# Tuning a helical minibinder against the psyllid DPH4 homolog

The starting design is a 69-residue minibinder that lays two helices across a mostly helical face of the DPH4 homolog from Psyllidae.

Target sequence: MNHFEILNCNVNSTLEEIKENYKSLILKYHPDKNSEHQEMFLKINEAWNILKDEKERKLYESQLLSQQQTHMNIYKSVSLSDMEHKGESQMFTYPCRCGAEFCIEEQDTEGDSSDDNILIACDTCSLLLEITAR

Starting binder: KKKKKKSGGADDAEKEIDDLFDEMQDKTDDAYKKIKKNKSGDDKKDLIKKYFKIHSEYIDEIIEIKKKN

In silico complex, binder last:
């Protein structure tokens, strides 16, 4: 769990929201009860000490972004117009560097409420293709 | 419809609780920094014990104030 998750918040939370959550959590996990609470108590206080300082918070956010990019093996980001449309099978394809193809069905591209980009994996090598919404 | 009201006592208690949180932070900040600097050893254990003790004393007082209000 990252520091934002420990404090029941997210990267968009204001300092005031984070502080109120911290106060509530520290009362719940105070250390005089048992050893399980002591470990969580330390995590709550560490998260607060990082997130209460704007400079430390921004450094931490940069570290989180870097870790996310390292774990996501994204080969390429493309739009649907960059993909080959195979109308007979109602699919879009894009060549993977391994020689196989990324495939997505036409219907899986339609539920577009302008949300996040679509991620599909190559069946052969497990690289990811990011498909950008319009 | 009459409920127990938000009297001046409730506002005073909330301010007292906030002041205790702030004082707790002030008293533990030095211990936190020393714990971060210490890589290992018996000194780190003692700092963590002190850190817990200070927090526990303040939290107990805060809980007591909440119970009275």
């Amino acid at each position: 769990m990252n520091h934002f998750e420990i404090l029941n918040c997210n990267v968009n939370s204001t300092l005031e929201e984070i502080k109120e959550n911290y106060k509530s959590l520290i009362l719940k996990y105070h250390p005089d009860k048992n050893s399980e609470h002591q470990e969580m108590f330390l995590k709550i206080n560490e998260a607060w000490n990082i997130l209460k300082d704007e400079k430390e918070r921004k450094l931490y956010e940069s570290q989180l972004l870097s870790q996310q990019q390292t774990h996501m093996n994204i080969y390429k980001s493309v739009s649907l117009s960059d993909m080959e449309h195979k109308g007979e099978s109602q699919m879009f394809t894009y060549p993977c560097r391994c020689g196989a193809e990324f495939c997505i069905e036409e219907q899986d591209t339609e539920g577009d409420s302008s949300d996040d980009n679509i991620l599909i994996a190559c069946d052969t090598c497990s690289l990811l293709l990011e498909i950008t919404a319009r | 419809k009459k409920k127990k009201k938000k009297s001046g006592g409730a506002d005073d208690a909330e301010k007292e609780i906030d002041d205790l949180f702030d004082e707790m932070q002030d008293k533990t900040d030095d211990a936190y920094k020393k714990i971060k600097k210490n890589k290992s050893g018996d000194d780190k254990k003692d700092l963590i014990k002190k850190y817990f003790k200070i927090h526990s004393e303040y939290i107990d007082e805060i809980i007591e104030i909440k119970k009275k209000n």

On the binder's first helix, F21 rests on the target's K23, I26 and L27, while Q25 hydrogen bonds to the target's Y22 and W48. On the second, F52 fits against the target's P31, Q38, F41 and L42, with binder residues Y51, H55 and I59 alongside.

All structures and binding effects here are computational estimates that experiments would have to confirm. Each mutant is compared with the parent, meaning the best design so far.

## The middle of the interface

H to Y at position 55 is predicted to be neutral. Like histidine, tyrosine lies against the target's F41 and hydrogen bonds to its N45. It also packs against N45, but binder Y51 stops doing so, which may cancel any gain. The parent stays.

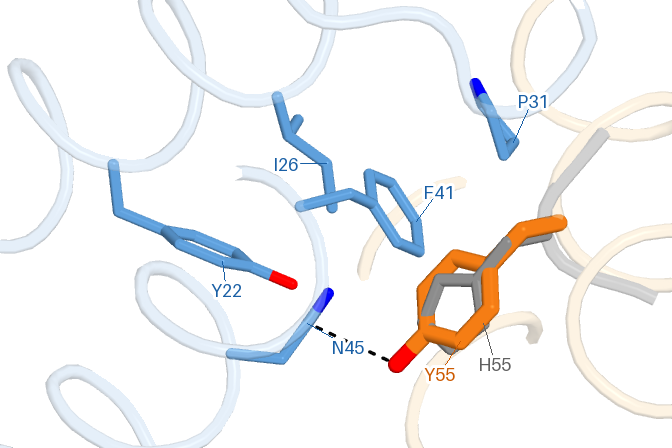
H to Y at position 55 near target F41 and N45, with the old side chain gray, the new one orange and target residues blue. Each close-up shows one of several predicted models, with close polar atoms joined by dashes; a bond that most other predictions lack is treated as absent in the text.

Combining Q to F at position 25, Y to N at 32, Y to D at 51 and I to V at 59 is also predicted to be neutral. The pose shifts. Binder F25 trades hydrogen bonds for packing on the target's K19, Y22, K23 and W48, and D51 forms a salt bridge with target K52. Meanwhile, binder N32 hardly reaches the target and D18 loses its bridge to target K23. Gains and losses apparently balance, and nothing is carried forward.

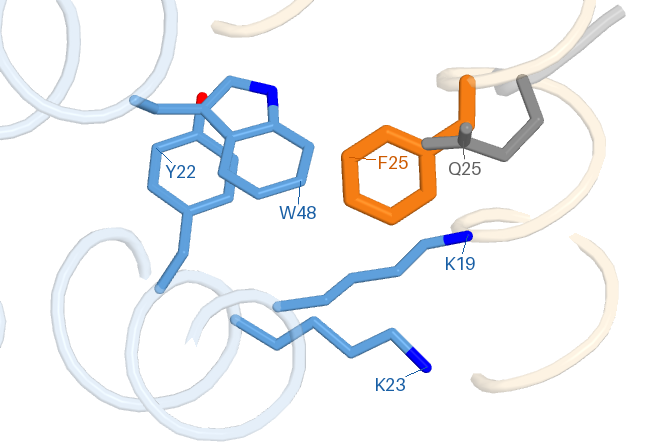
Q to F at position 25 near target K19, Y22, K23 and W48, with the old binder superimposed on the new pose.

## Around target L27, E46 and N49

I to L at position 63 is predicted to be beneficial. Isoleucine only grazes the target's L27 and H30, whereas leucine packs against L27. Moving the branch one carbon farther from the backbone probably improves the fit, and leucine also suits helices well. Binder Y32 additionally picks up target E46. This mutant becomes the parent.

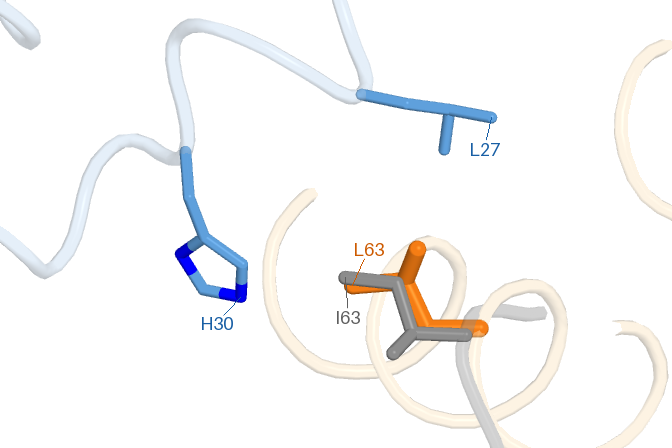
I to L at position 63 beside target L27 and H30.

A deleterious effect is predicted for Y to F at position 32 with K to S at 36. Phenylalanine keeps the packing on target E46 and N49, while serine gives up lysine's faint contact with E46. Farther away, binder F21 and I62 lose target L27. Removing a hydroxyl and a positive charge near a glutamate could matter, but the pair cannot be separated. Neither is kept.

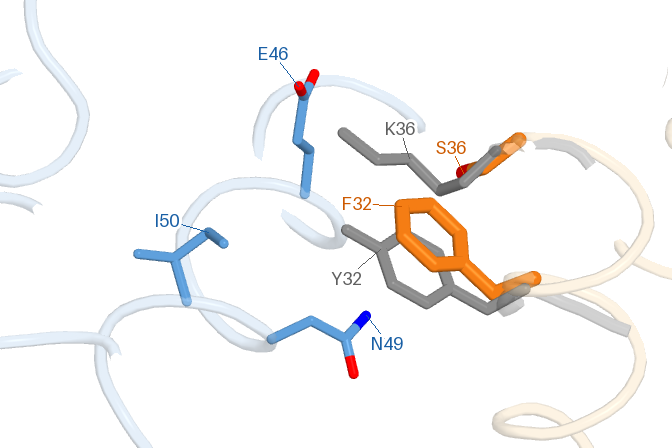
Y to F at position 32 and K to S at 36, with target E46, N49 and I50.

## The patches at target I26 and F41

F to S at both positions 21 and 52 is predicted to be strongly deleterious. No reliable binding pose emerges. The parent's rings cover separate patches, one around target I26 and one around target F41, and small polar serines would presumably leave both exposed.

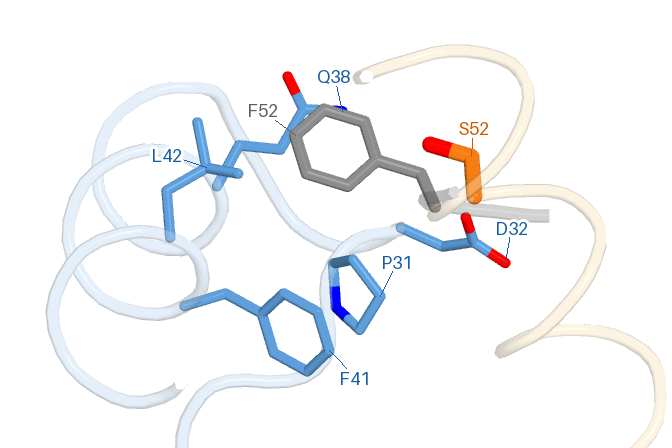
F to S at position 52, overlaid on the parent's pose near target P31, D32, Q38, F41 and L42.

The mutant with F to M at position 21, Q to R at 25, Y to R at 51 and F to L at 52 is likewise predicted to be strongly deleterious. The binder cannot be placed with confidence, so there are no new contacts to read. Both phenylalanines are gone, and arginines might be unwelcome near target K52, but no single cause stands out.

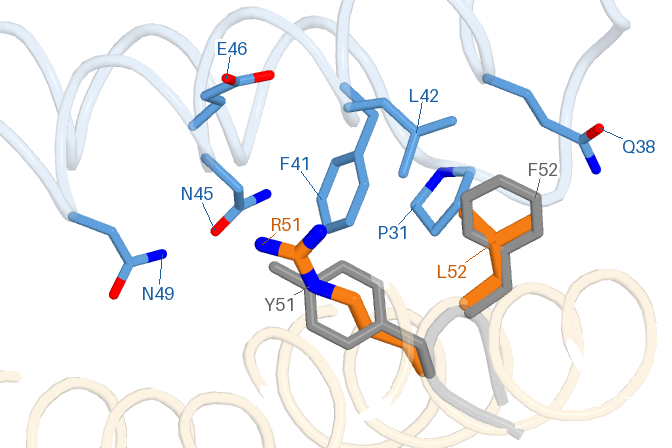
F to L at position 52 and Y to R at 51, overlaid on the parent's pose near target Q38, F41, L42 and N45.

Together, Q to A at position 25, F to W at 52, H to N at 55 and I to L at 59 are predicted to be deleterious. Alanine cannot make the hydrogen bonds to target Y22 and W48. Tryptophan, despite its size, loses target L42, and L59 loses target L27, although binder N55 still touches target F41. The thinner interface plausibly explains the decline, and the parent stands.

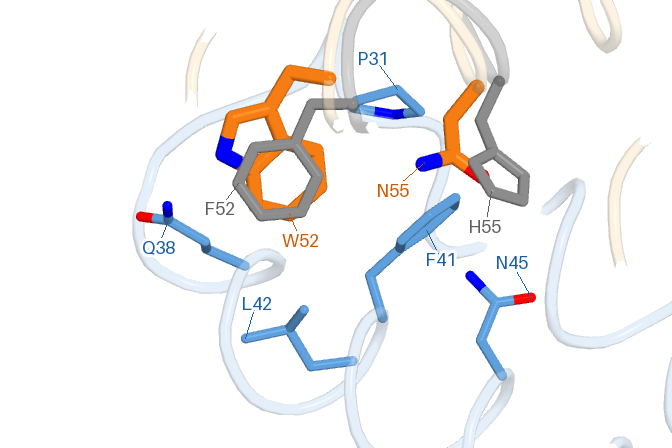
F to W at position 52 and H to N at 55, with target P31, Q38, F41, L42 and N45.

For F to Y at position 21, M to I at 24, F to Y at 52 and K to Y at 66, the prediction is strongly deleterious. There is no trustworthy pose. The added hydroxyls at 21 and 52 may be hard to bury against largely nonpolar patches, though the other two substitutions could also contribute.

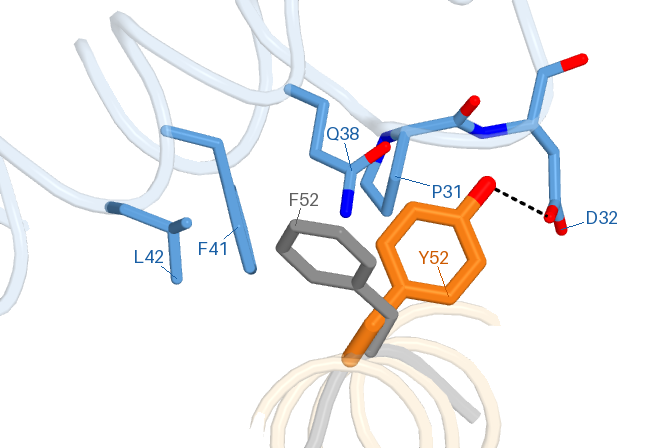
F to Y at position 52 among target P31, D32, Q38, F41 and L42.

## Along target K19 to H30

D to Q at position 60 plus L to Q at 63 is predicted to be deleterious. Binder D60 hydrogen bonds to target H30 but sits near the like-charged target D32. Glutamine removes the bond along with that repulsion, and Q63 only brushes target L27. Either loss could be responsible, and both substitutions are dropped.

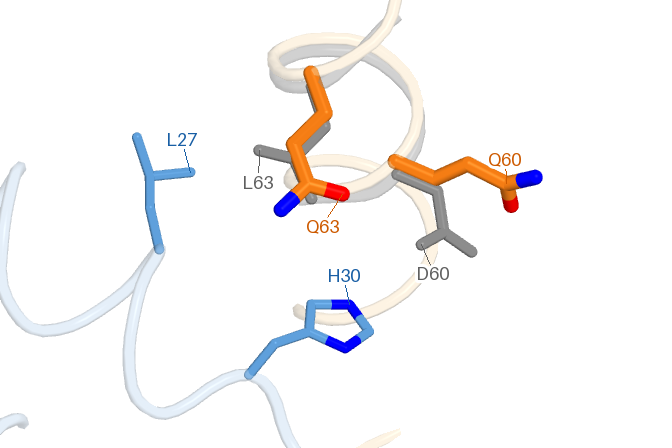
L to Q at position 63 and D to Q at 60, near target L27 and H30.

Changing F to E at position 21, D to H at 22, I to V at 59 and I to T at 62 is predicted to be strongly deleterious. Again the pose is uncertain. In the parent, binder residues 21, 59 and 62 all contact target L27, and D22 pairs with target K19. The mutant probably strips away both nonpolar cover and a salt bridge.

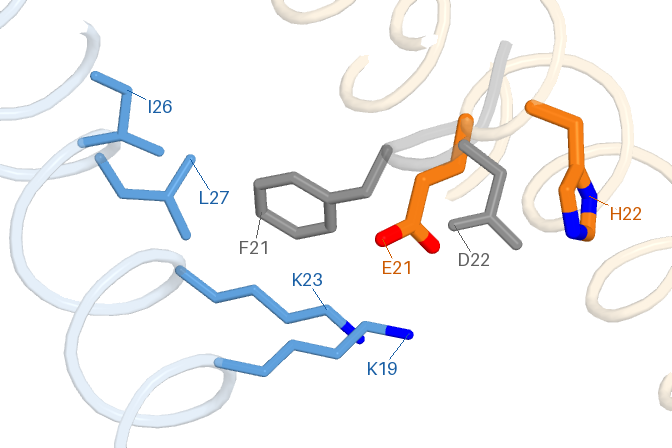
F to E at position 21 and D to H at 22, with target K19, K23, I26 and L27.

On its own, L to N at position 63 is predicted to be deleterious. Asparagine scarcely meets target L27, and binder I62 and K66 lose that residue too. Taken with the isoleucine and glutamine variants, this suggests the site wants both leucine's shape and its nonpolar character. L63 stays.

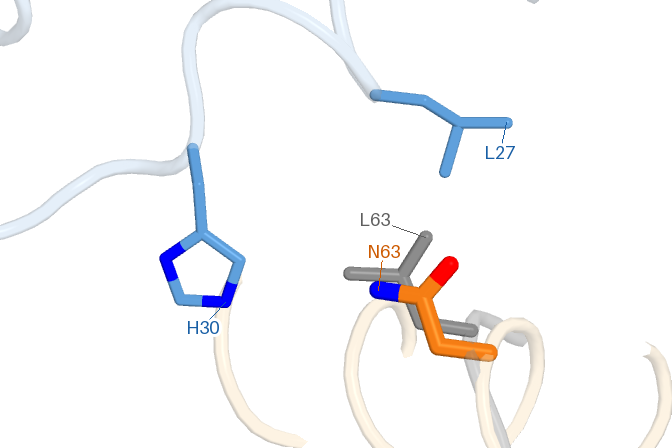
L to N at position 63 beside target L27 and H30.

## The target's H30 to D32 loop and the interface rim

F to M at position 52 with S to A at 56 is predicted to be beneficial. Methionine keeps phenylalanine's partners, target P31, Q38, F41 and L42, perhaps because its flexible chain molds to them. Alanine gives up serine's hydrogen bond to target D32 but favors a helix. Binder I48 now reaches target L42, Y51 reaches target F41, and D60 no longer crowds target D32. The credit belongs to the pair, and this is the new parent.

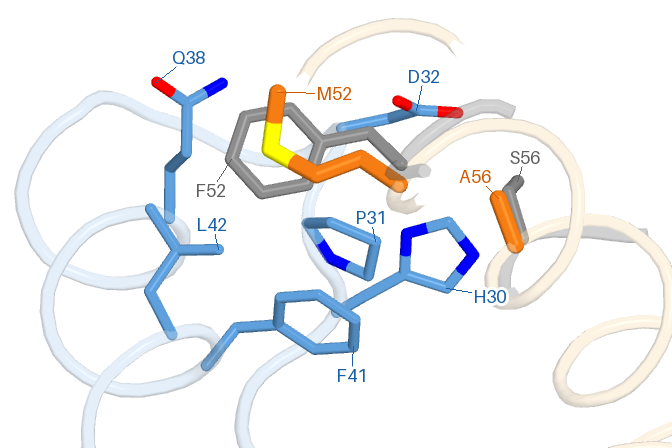
F to M at position 52 and S to A at 56, with target H30, P31, D32, Q38, F41 and L42.

A beneficial effect is predicted for A to V at position 13, Q to E at 25, N to T at 38 and K to Q at 66. Binder E25 keeps the hydrogen bond to target W48, loses the one to Y22, and turns a hydrogen bond with K52 into a salt bridge. Binder positions 13 and 38 make no lasting target contact, and Q66 eases off target L27. The charge pair is the likeliest explanation, though it is not tested alone. All four are carried forward.

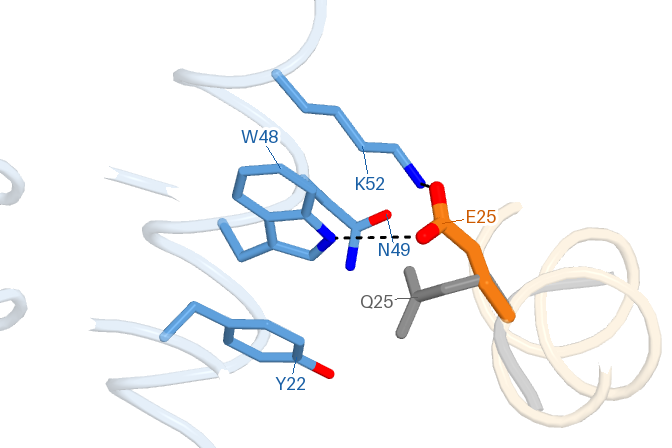
Q to E at position 25 near target Y22, W48, N49 and K52.

Swapping S to G at position 7 and G to S at 9 is predicted to be neutral. Both lie in a binder loop with no stable target contact before or after, so the parent is retained.

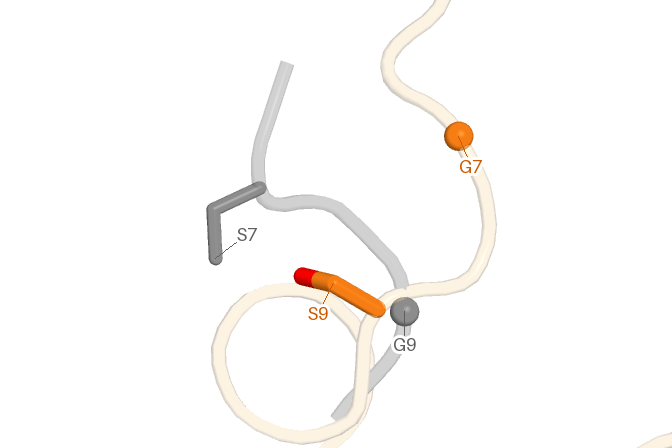
S to G at position 7 and G to S at 9, with the old binder superimposed on the new pose and no target residue close enough to draw.

M to L at position 52 together with H to Q at 55 is predicted to be strongly deleterious. Leucine loses target P31, while glutamine preserves histidine's contacts with target F41 and N45. Binder Y32 also loses target E46, and D60 again approaches target D32. These changes only partly explain so large a drop. Neither substitution is kept.

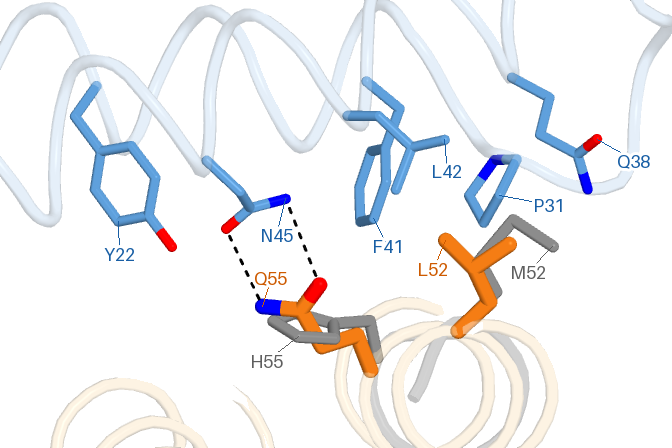
M to L at position 52 and H to Q at 55, with target P31, Q38, F41, L42 and N45.

A to R at position 56 is predicted to be deleterious. Alanine sits lightly against the target's H30 to D32 loop, whereas arginine packs on H30 and D32 and forms a salt bridge with D32. The added contacts do not explain the result, though a bulky side chain may be costly to accommodate here. Alanine stays.

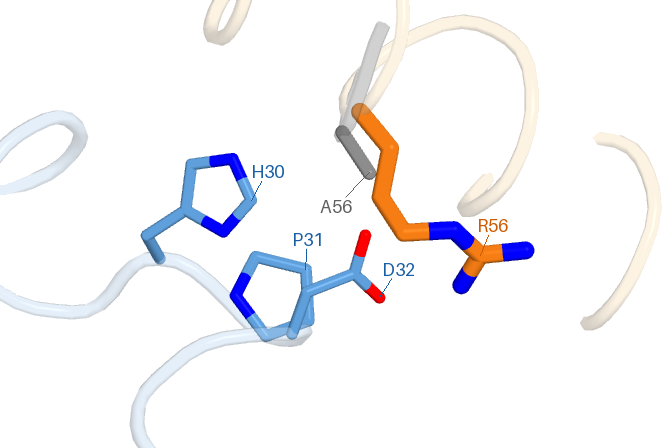
A to R at position 56 beside target H30, P31 and D32.

## What this target wants

The best design carries V13, E25, T38, M52, A56, L63 and Q66. It is predicted to be a large improvement on the start, with a confidently modelled interface.

Final binder: KKKKKKSGGADDVEKEIDDLFDEMEDKTDDAYKKIKKTKSGDDKKDLIKKYMKIHAEYIDEILEIQKKN

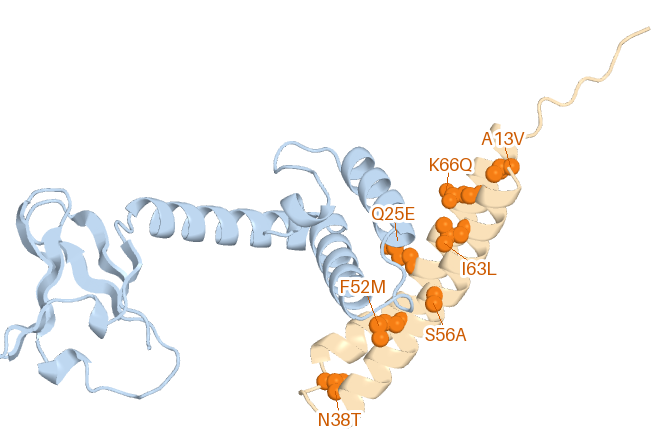
The whole final complex, with the target pale blue, the binder pale orange and side chains that differ from the start as orange spheres.

The predictions favor nonpolar cover over two target patches. Binder F21, I59, I62 and L63 gather around target L27, with leucine the best residue tried at 63. Binder M52 spans target P31, Q38, F41 and L42, supported by I48, Y51 and a ring at 55 that can hydrogen bond to target N45.

At the rim, the favored design matches charges: binder D18, D22 and E25 pair with target K23, K19 and K52, and binder K36 and Y32 engage target E46. Position 56 appears best kept small.

The predictions argue against polar residues at binder position 63 and arginine at 56. They also suggest caution about replacing F21, or putting serine, leucine, tyrosine or tryptophan at 52, although those substitutions appear only in combination with others.